The target is a protein kinase domain-containing protein from Mesangiospermae.

Target sequence: MHYMAPEARMAAHKLSPKCDVYSFGIVLLEMLTGRTPDNGGINSDGKGLESFVRKAFRQRRPLTEIIDPMLLQEVHAKKQVVRAFHIALNCTELDPEVRPKMRLVSDSLDRI

Starting nanobody, numbered sequentially like the target: EVQLVESGGGLVQAGGSLRLSCVASGIDISNLFMAWYRQPPGNERDWVATIDGGDTYYADSVKGRFTVSRDNAKNTLYLQMNSLEPEDTATYYCWDFGDGIWGQGTLVTVSS

The two are predicted to dock like this:
């Protein structure tokens, strides 16, 4: 449910490989933020983890407020974290046609 | 309505330089995470560079050759591209993290 792509939640006949890309993106956001997909009620508008993260960027919140502190152990990890947020946010685009294919996701992760 | 419009693309010989512009309307880009992506012919869009409030981040393939910047007064994001290589041939897009808004793209062709 919280990992399920929006189009799949609304109509099962819209299942596609892009639904799996969306679900992977949510897992990646969970790893980056240390937050569960349901966000535990932190998001004031009742939306999930993807919405929380996008709202944080719209509000210009420092990355240190949204990143799992354990990921900031290395001084030079910030580029890798920013790169991973790029991948995760592209994977969780509302329009499945804009989402990358899983091969590009994998290759991009290998290059972090 | 939020719009991003890229310009400045064209044909350039290897070793040459171009400066791309992304003019934003309907949103103030000051201190937002903004990015450049590129889509080589026949391939998916891939990340090039990111700017946040004061920090910049680059893909390894462009580091040292490309510079992202912005002019808040003109609400415009720039990508200065130096030492261009044929592998830099792509349609270049600007992108906004918060709303996931893409521009329409500007084509850069680098001839050998």
């Amino acid at each position: 449910m919280h990992y399920m792509a929006p189009e799949a939640r609304m109509a099962a006949h819209k299942l596609s490989p892009k639904c799996d890309v969306y679900s992977f993106g949510i897992v990646l956001l969970e790893m980056l933020t240390g937050r569960t997909p349901d966000n535990g009620g932190i998001n004031s508008d009742g939306k999930g983890l993807e919405s929380f993260v996008r709202k944080a960027f719209r509000q210009r919140r420092p990355l240190t407020e949204i990143i799992d502190p354990m990921l900031l152990q290395e001084v030079h990890a910030k580029k890798q974290v920013v790169r991973a947020f790029h991948i995760a946010l592209n994977c969780t685009e509302l329009d499945p046609e804009v989402r990358p294919k899983m091969r590009l996701v994998s290759d991009s992760l290998d290059r972090i | 309505e939020v719009q991003l419009v890229e310009s400045g693309g064209g044909l350039v010989q290897a070793g040459g330089s171009l400066r791309l512009s992304c003019v934003a309307s309907g949103i103030d880009i000051s201190n937002l995470f903004m990015a450049w992506y590129r889509q080589p012919p026949g391939n998916e869009r891939d990340w090039v560079a990111t700017i946040d409030g004061g920090d910049t981040y680059y893909a390894d393939s462009v580091k040292g050759r490309f510079t992202v910047s912005r002019d808040n007064a003109k609400n415009t994001l720039y990508l200065q591209m130096n030492s261009l290589e044929p592998e830099d041939t792509a349609t270049y897009y600007c992108w906004d993290f918060g709303d996931g808004i893409w521009g329409q793209g500007t084509l850069v062709t680098v001839s050998s």

Every structure and binding outcome here is a computational prediction, not a measurement.

Problem: In the first round, are the binder substitutions S30H/L32I/Y57H predicted to be harmful or helpful?

Solution: Very harmful, apparently, compared with the parent, meaning the best design so far. In the parent's CDR1, S30 hydrogen-bonds through its backbone to target R60, and L32 rests against target R58 and R60. In CDR2, Y57 hydrogen-bonds to target K78 and lies along K78, K79 and V82. The variant cannot be placed reliably on the target, so its contacts are unknown and it is set aside.

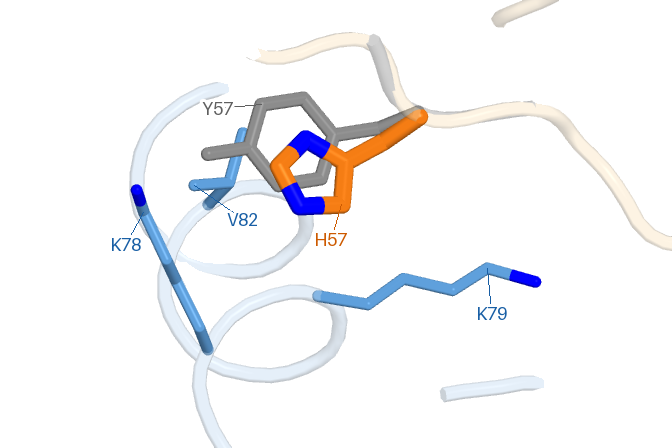
Y57H laid onto the parent's pose, with the old side chain gray, the new one orange and target K78, K79 and V82 blue. These views use one predicted model apiece and draw its polar contacts as dashes; some don't hold up in repeat predictions, and the text doesn't count them.

Problem: With D28I/S30A/F97R, is predicted binding tightened or loosened?

Solution: Greatly loosened, by the look of it, with no dependable pose. Binder D28, like S30, offers a backbone hydrogen bond to target R60. F97, in CDR3, makes one to target R54 and nestles against target F57, H86 and L89. Arginine there would bring charge into a largely nonpolar patch, a plausible but unisolated cause.

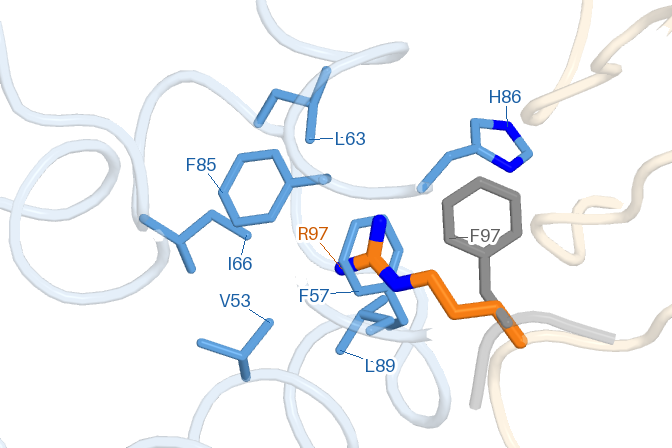
F97R laid onto the parent's pose near target F57, H86 and L89.

Problem: Assume D52N/G100V were introduced. Is binding predicted to drop?

Solution: Yes, steeply, and the pose becomes uncertain. Binder D52, in CDR2, forms a salt bridge with target K78, which neutral asparagine cannot do. G100, in CDR3, only grazes target R54 and E93. The missing charge may matter, though valine could also strain the loop.

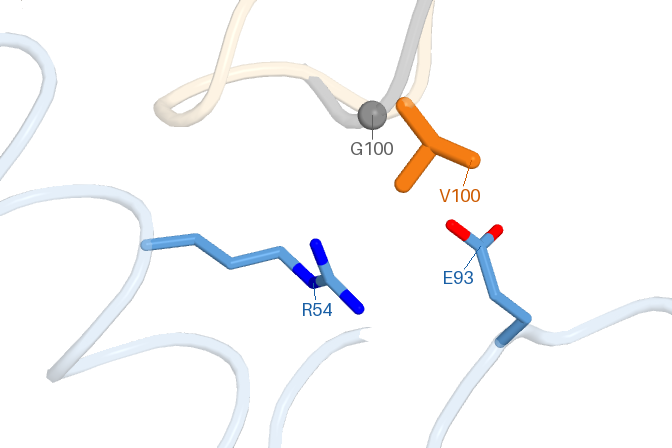
G100V beside target R54 and E93.

Problem: Could you assess whether N31I/D55Y makes a better or a worse predicted binder?

Solution: A far worse one, with no settled placement. Binder N31, in CDR1, hardly reaches target R60, whereas D55, in CDR2, is another salt-bridge partner of target K78. Tyrosine gives up that charge pairing, perhaps the costlier change.

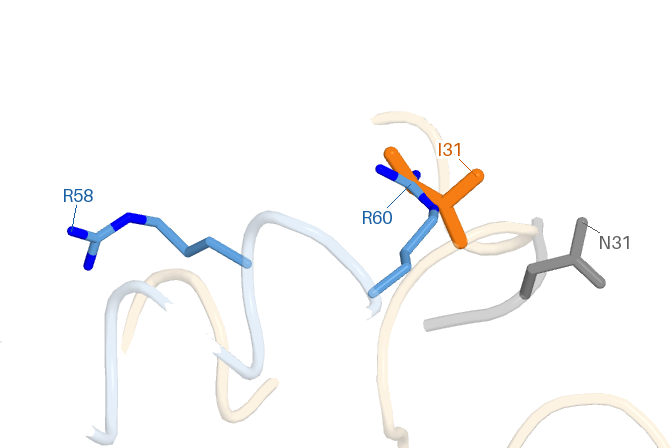
N31I laid onto the parent's pose near target R58 and R60.

Problem: Is D28F/N31F/D55N predicted to be harmful or helpful?

Solution: Very harmful, apparently, and no trustworthy pose emerges. Phenylalanines replace polar CDR1 residues near target R60, while asparagine keeps roughly the shape of binder D55 without its charge. This fits a need for acid beside target K78, but the added rings could equally be responsible.

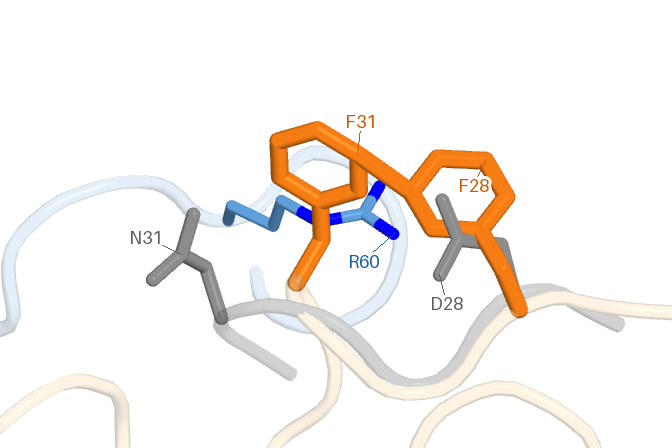
N31F and D28F laid onto the parent's pose by target R60.

Problem: With Y57W/Y58E/G98W, is binding expected to tighten or loosen?

Solution: To loosen sharply, leaving the pose unresolved. Binder Y57 covers target K78, K79 and V82, and binder Y58 makes a backbone hydrogen bond to K79. G98, in CDR3, makes one to target R58. Glycine lets a backbone approach closely, so tryptophan may crowd this spot.

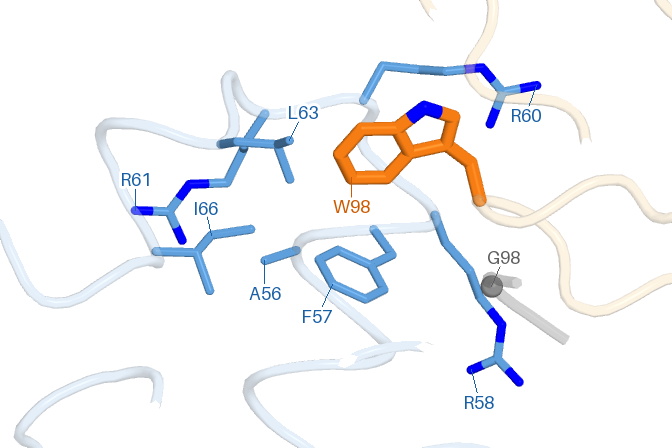
G98W among target F57, R58, R60 and L63.

Problem: Assume F97I/D99Y/G100T were introduced in CDR3. Is binding predicted to drop?

Solution: Yes, by a wide margin, although this variant has a pose to inspect. I97 still meets target F57, H86 and L89 but lacks the backbone hydrogen bond to R54. Y99 leans on target R58 without the aspartate's salt bridge. T100 gains a hydrogen bond to target R54 and sits against R54 and E93. With both gains and losses, the contacts do not clearly explain so large a fall.

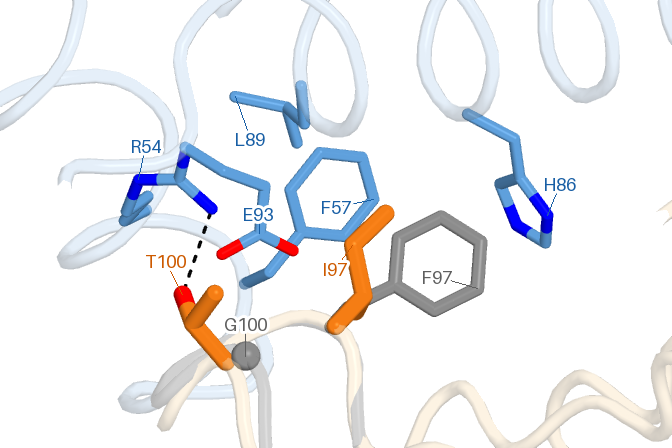
F97I and G100T with target R54, F57, H86, L89 and E93.

Problem: Would you expect L32I/A59G/G98R to make a better or a worse binder?

Solution: A much worse one, by prediction, lacking a reliable pose. Binder L32 touches target R58 and R60, while A59, in CDR2, has no lasting contact. Arginine at binder position 98 would add bulk and positive charge beside target R58, and either might disturb the backbone hydrogen bond there.

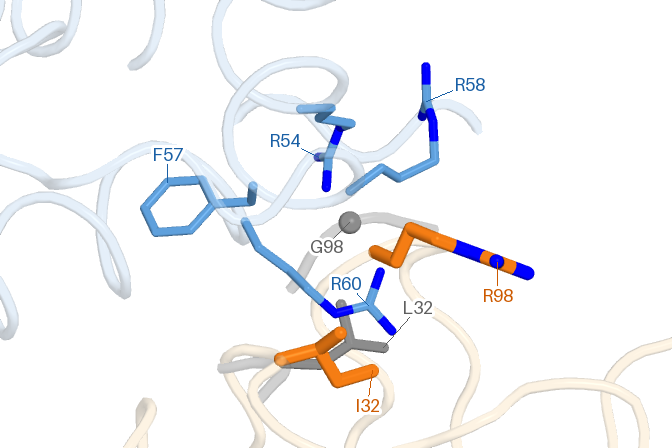
G98R and L32I laid onto the parent's pose near target R54, R58 and R60.

Problem: Is Y57E/G98D/G100L predicted to be harmful or helpful?

Solution: Very harmful, apparently, with no convincing placement. Acids might seem suited to target K78, K79 and R58. However, glutamate removes the binder ring that lies on those lysines and V82, and aspartate adds a side chain to G98. Shape may matter more than charge here, though leucine near target R54 and E93 could contribute.

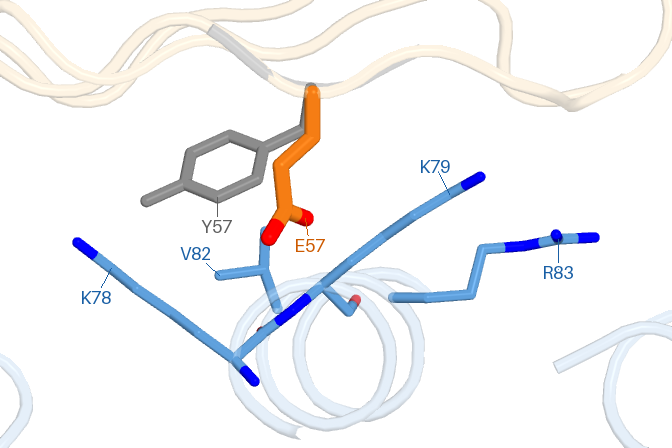
Y57E laid onto the parent's pose against target K78, K79, V82 and R83.

Problem: With N31H/G98Y, is predicted binding tightened or loosened?

Solution: Much loosened, by the look of it, and the pose is undetermined. Binder N31 only brushes target R60, so suspicion falls more on G98, where a ring may obstruct the backbone's approach to target R58.

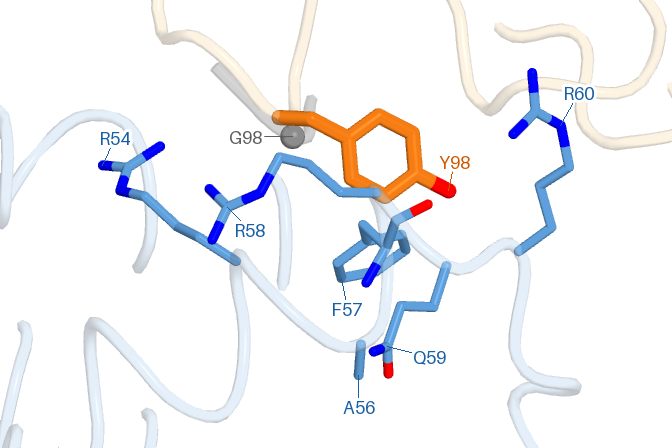
G98Y laid onto the parent's pose near target R54, F57 and R58.

Problem: Assume F33I/Y57V/G98D were introduced. Is binding predicted to drop?

Solution: Yes, heavily, with no firm pose. Binder F33, in CDR1, fits against target F57, L63 and V82, and binder Y57 also touches V82. Smaller, branched side chains may cover this nonpolar surface poorly, but the accompanying loss of G98 prevents a clean reading.

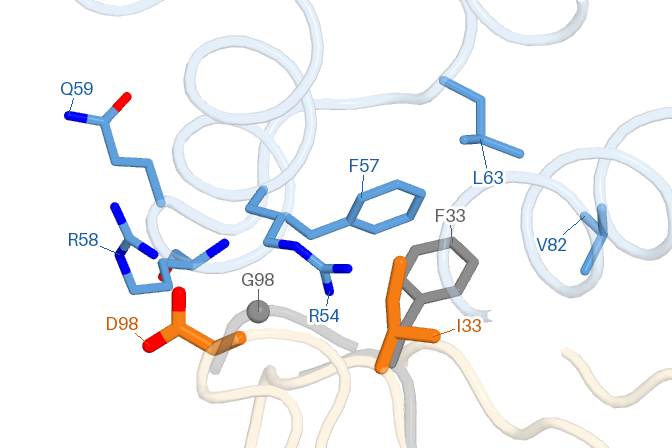
G98D and F33I laid onto the parent's pose near target F57, R58, L63 and V82.

Problem: Could you judge whether F33V/F97Y/D99N gives a better or a worse predicted binder?

Solution: A far worse one, which cannot be positioned with confidence, so the starting design remains the parent. Valine shrinks a side chain facing target F57, L63 and V82. Tyrosine adds a hydroxyl near target H86 and L89, and asparagine removes the charge paired with target R58. Their separate effects are unknown.

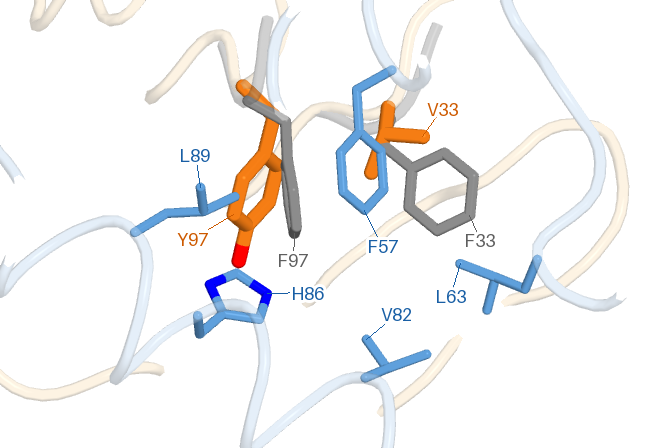
F97Y and F33V laid onto the parent's pose among target F57, L63, V82, H86 and L89.

Problem: Is F33Y/Y57F/G100Q predicted to be harmful or helpful?

Solution: Helpful, apparently, and this becomes the parent. Binder Y33 keeps the contacts with target F57, L63 and V82. Binder F57 still lies on target K78, K79 and V82, suggesting that the lost hydrogen bond to K78 is dispensable. Q100 settles against target R54 and E93 and hydrogen-bonds to E50 and the L94 backbone. Binder W95 also gains a hydrogen bond to target E93. These polar contacts may help, but no substitution can take sole credit.

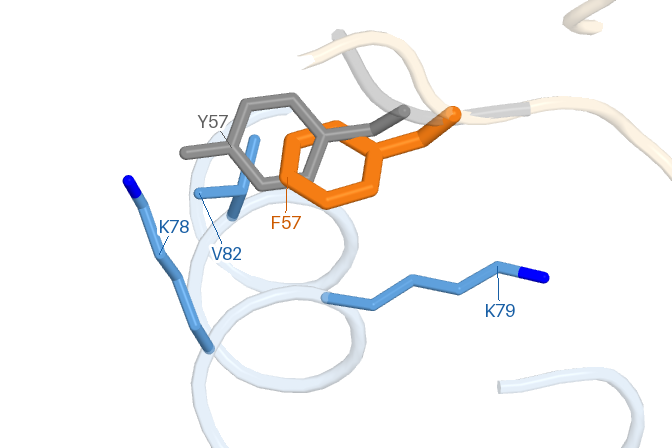
Y57F against target K78, K79 and V82.

Problem: With N31G/F97M, is predicted binding tightened or loosened?

Solution: Tightened, by the look of it, and both substitutions are carried forward. G31, like the asparagine, scarcely meets target R60. M97 retains target F57, H86 and L89 and also reaches F85, perhaps because a flexible chain follows the surface better than a ring. Binder Q100 gains a hydrogen bond to target R54, while binder Y37 loses its hydrogen bond and packing with target H86, and W95 its bond to E93.

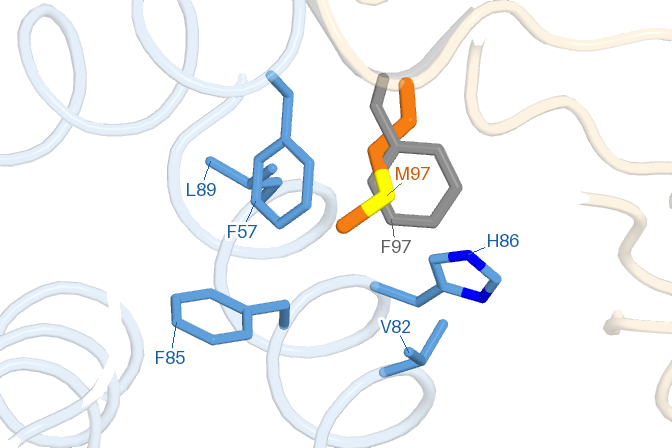
F97M among target F57, V82, F85, H86 and L89.

Problem: Assume G31Q/Y33W/D55Y were introduced. Is binding predicted to drop?

Solution: Yes, markedly, and without a credible pose the parent stands. Glutamine enlarges a marginal position near target R60, and tryptophan enlarges the ring now resting on target F57 and V82. Once again, a replacement of binder D55, which pairs with target K78, accompanies a large loss.

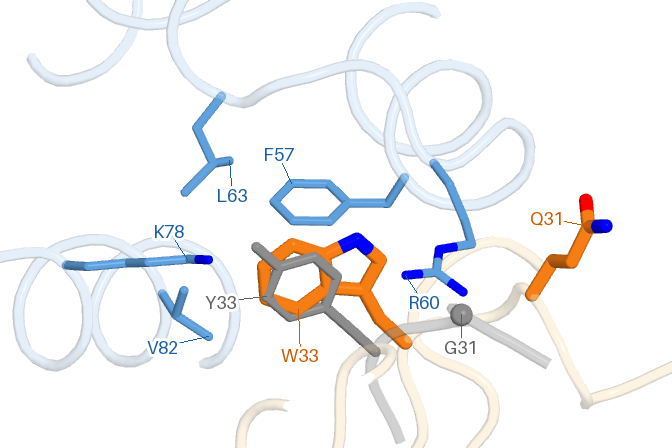
Y33W and G31Q near target F57, R60, L63 and V82.

Problem: Would you expect G54D/M97F/Q100L to make a better or a worse binder?

Solution: A much worse predicted binder, with its placement in doubt. Binder G54, in CDR2, has no consistent contact. Phenylalanine undoes the change that reached target F85, and leucine cannot supply Q100's current hydrogen bonds to target R54 and the L89 backbone. Earlier parents accommodated F97, so that reversal alone seems an incomplete explanation.

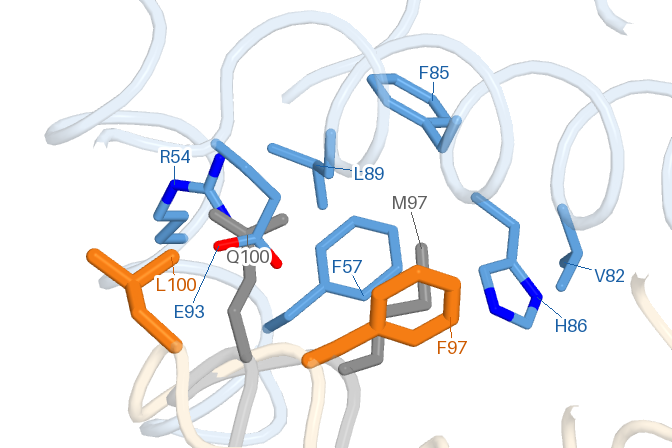
M97F and Q100L with target R54, F57, F85, L89 and E93.

Problem: Is S30G/G98D predicted to be harmful or helpful?

Solution: Very harmful, apparently, with no secure pose. Both binder positions make backbone hydrogen bonds, S30 to target R60 and G98 to target R58. Glycine may make CDR1 too mobile, while aspartate may restrict CDR3. Every G98 replacement so far has fared badly, though always alongside other substitutions.

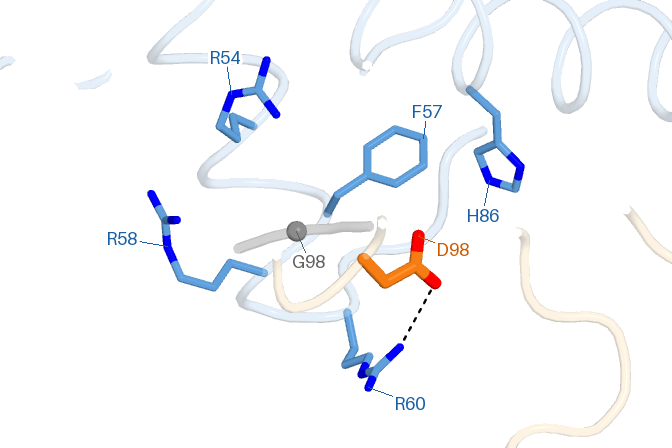
G98D near target R54, F57 and R58.

Problem: With D52E/D99N/Q100G, is binding expected to tighten or loosen?

Solution: To tighten, making this the new parent. E52 preserves the salt bridge to target K78 with a longer side chain. N99 stays against target R58 without a salt bridge, and G100 gives up the glutamine's hydrogen bonds, only skimming target R54 and E93. Binder M97 gains a backbone hydrogen bond to R54. The contacts do not fully explain the gain, but they suggest that neither D99's charge nor Q100's bonds are essential.

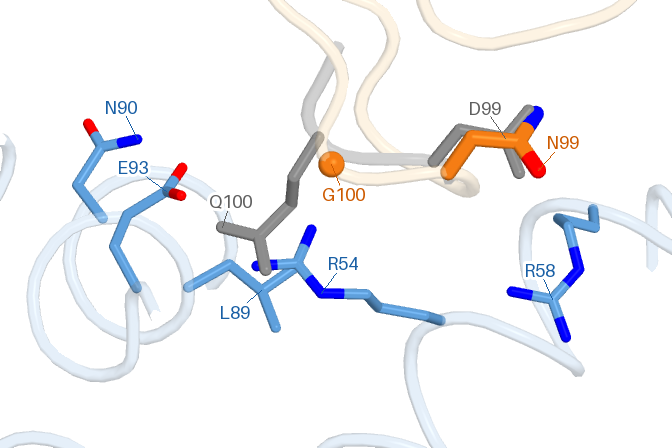
Q100G and D99N near target R54, R58, L89 and E93.

Problem: Assume S30D/Y33W/F57Y were introduced. Is binding predicted to drop?

Solution: Yes, though less drastically than in the other losses, and the parent is kept. D30 retains the backbone hydrogen bond to target R60, and W33 adds target L63 to its contacts with F57 and V82. However, binder Y57 no longer lies on target K78, and binder W47 loses touch with target K79. The larger rings may shift the fit along that helix.

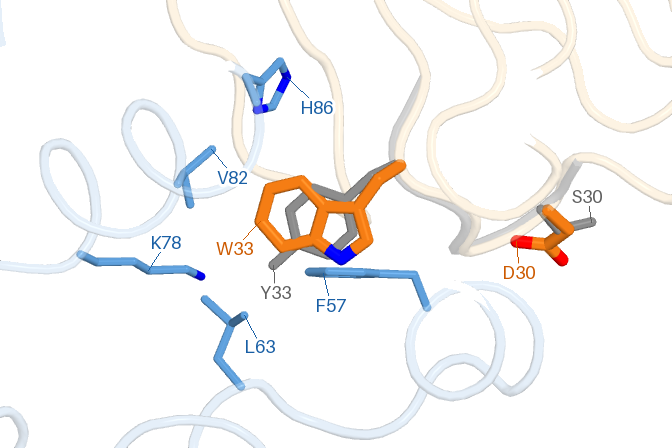
Y33W and S30D, with target F57, L63, K78 and V82.

The best design overall carries N31G/F33Y/D52E/Y57F/F97M/D99N. It is predicted to bind far better than the starting nanobody, with a confidently modelled interface.

Final sequence: EVQLVESGGGLVQAGGSLRLSCVASGIDISGLYMAWYRQPPGNERDWVATIEGGDTFYADSVKGRFTVSRDNAKNTLYLQMNSLEPEDTATYYCWDMGNGIWGQGTLVTVSS

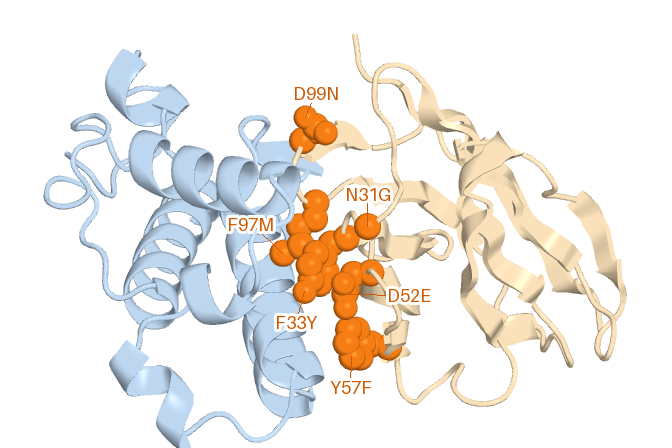
The final complex, with the target pale blue, the binder pale orange and side chains that differ from the start as orange spheres.

The predictions favor nonpolar coverage of the target's helices, edged with charge pairs. Target F57, F85, H86 and L89 suit a flexible methionine at binder position 97, with W95 alongside. Target F57 and V82 suit tyrosine or phenylalanine at binder position 33, and target K78, K79 and V82 suit phenylalanine at binder position 57. Target K78 appears to want acids at both 52 and 55 of the binder. Backbone hydrogen bonds run from binder D28 and S30 to target R60, from M97 to R54, from G98 to R58 and from Y58 to K79. Binder L32 and N99 add packing on target R58, and glycine serves at 31 and 100.

The favored designs also keep their framework contacts: binder Y37 with target N90, E44 with K101 and L104, D46 with R111, W47 with K79 and R83, and W102 with V98. These positions were never varied.

The predictions argue against any side chain at binder position 98, neutral residues at 52 or 55, branched aliphatic residues or tryptophan at 33, and loss of the benzene-type side chain at 57. Because every round combined substitutions, these preferences are inferences from patterns rather than isolated effects.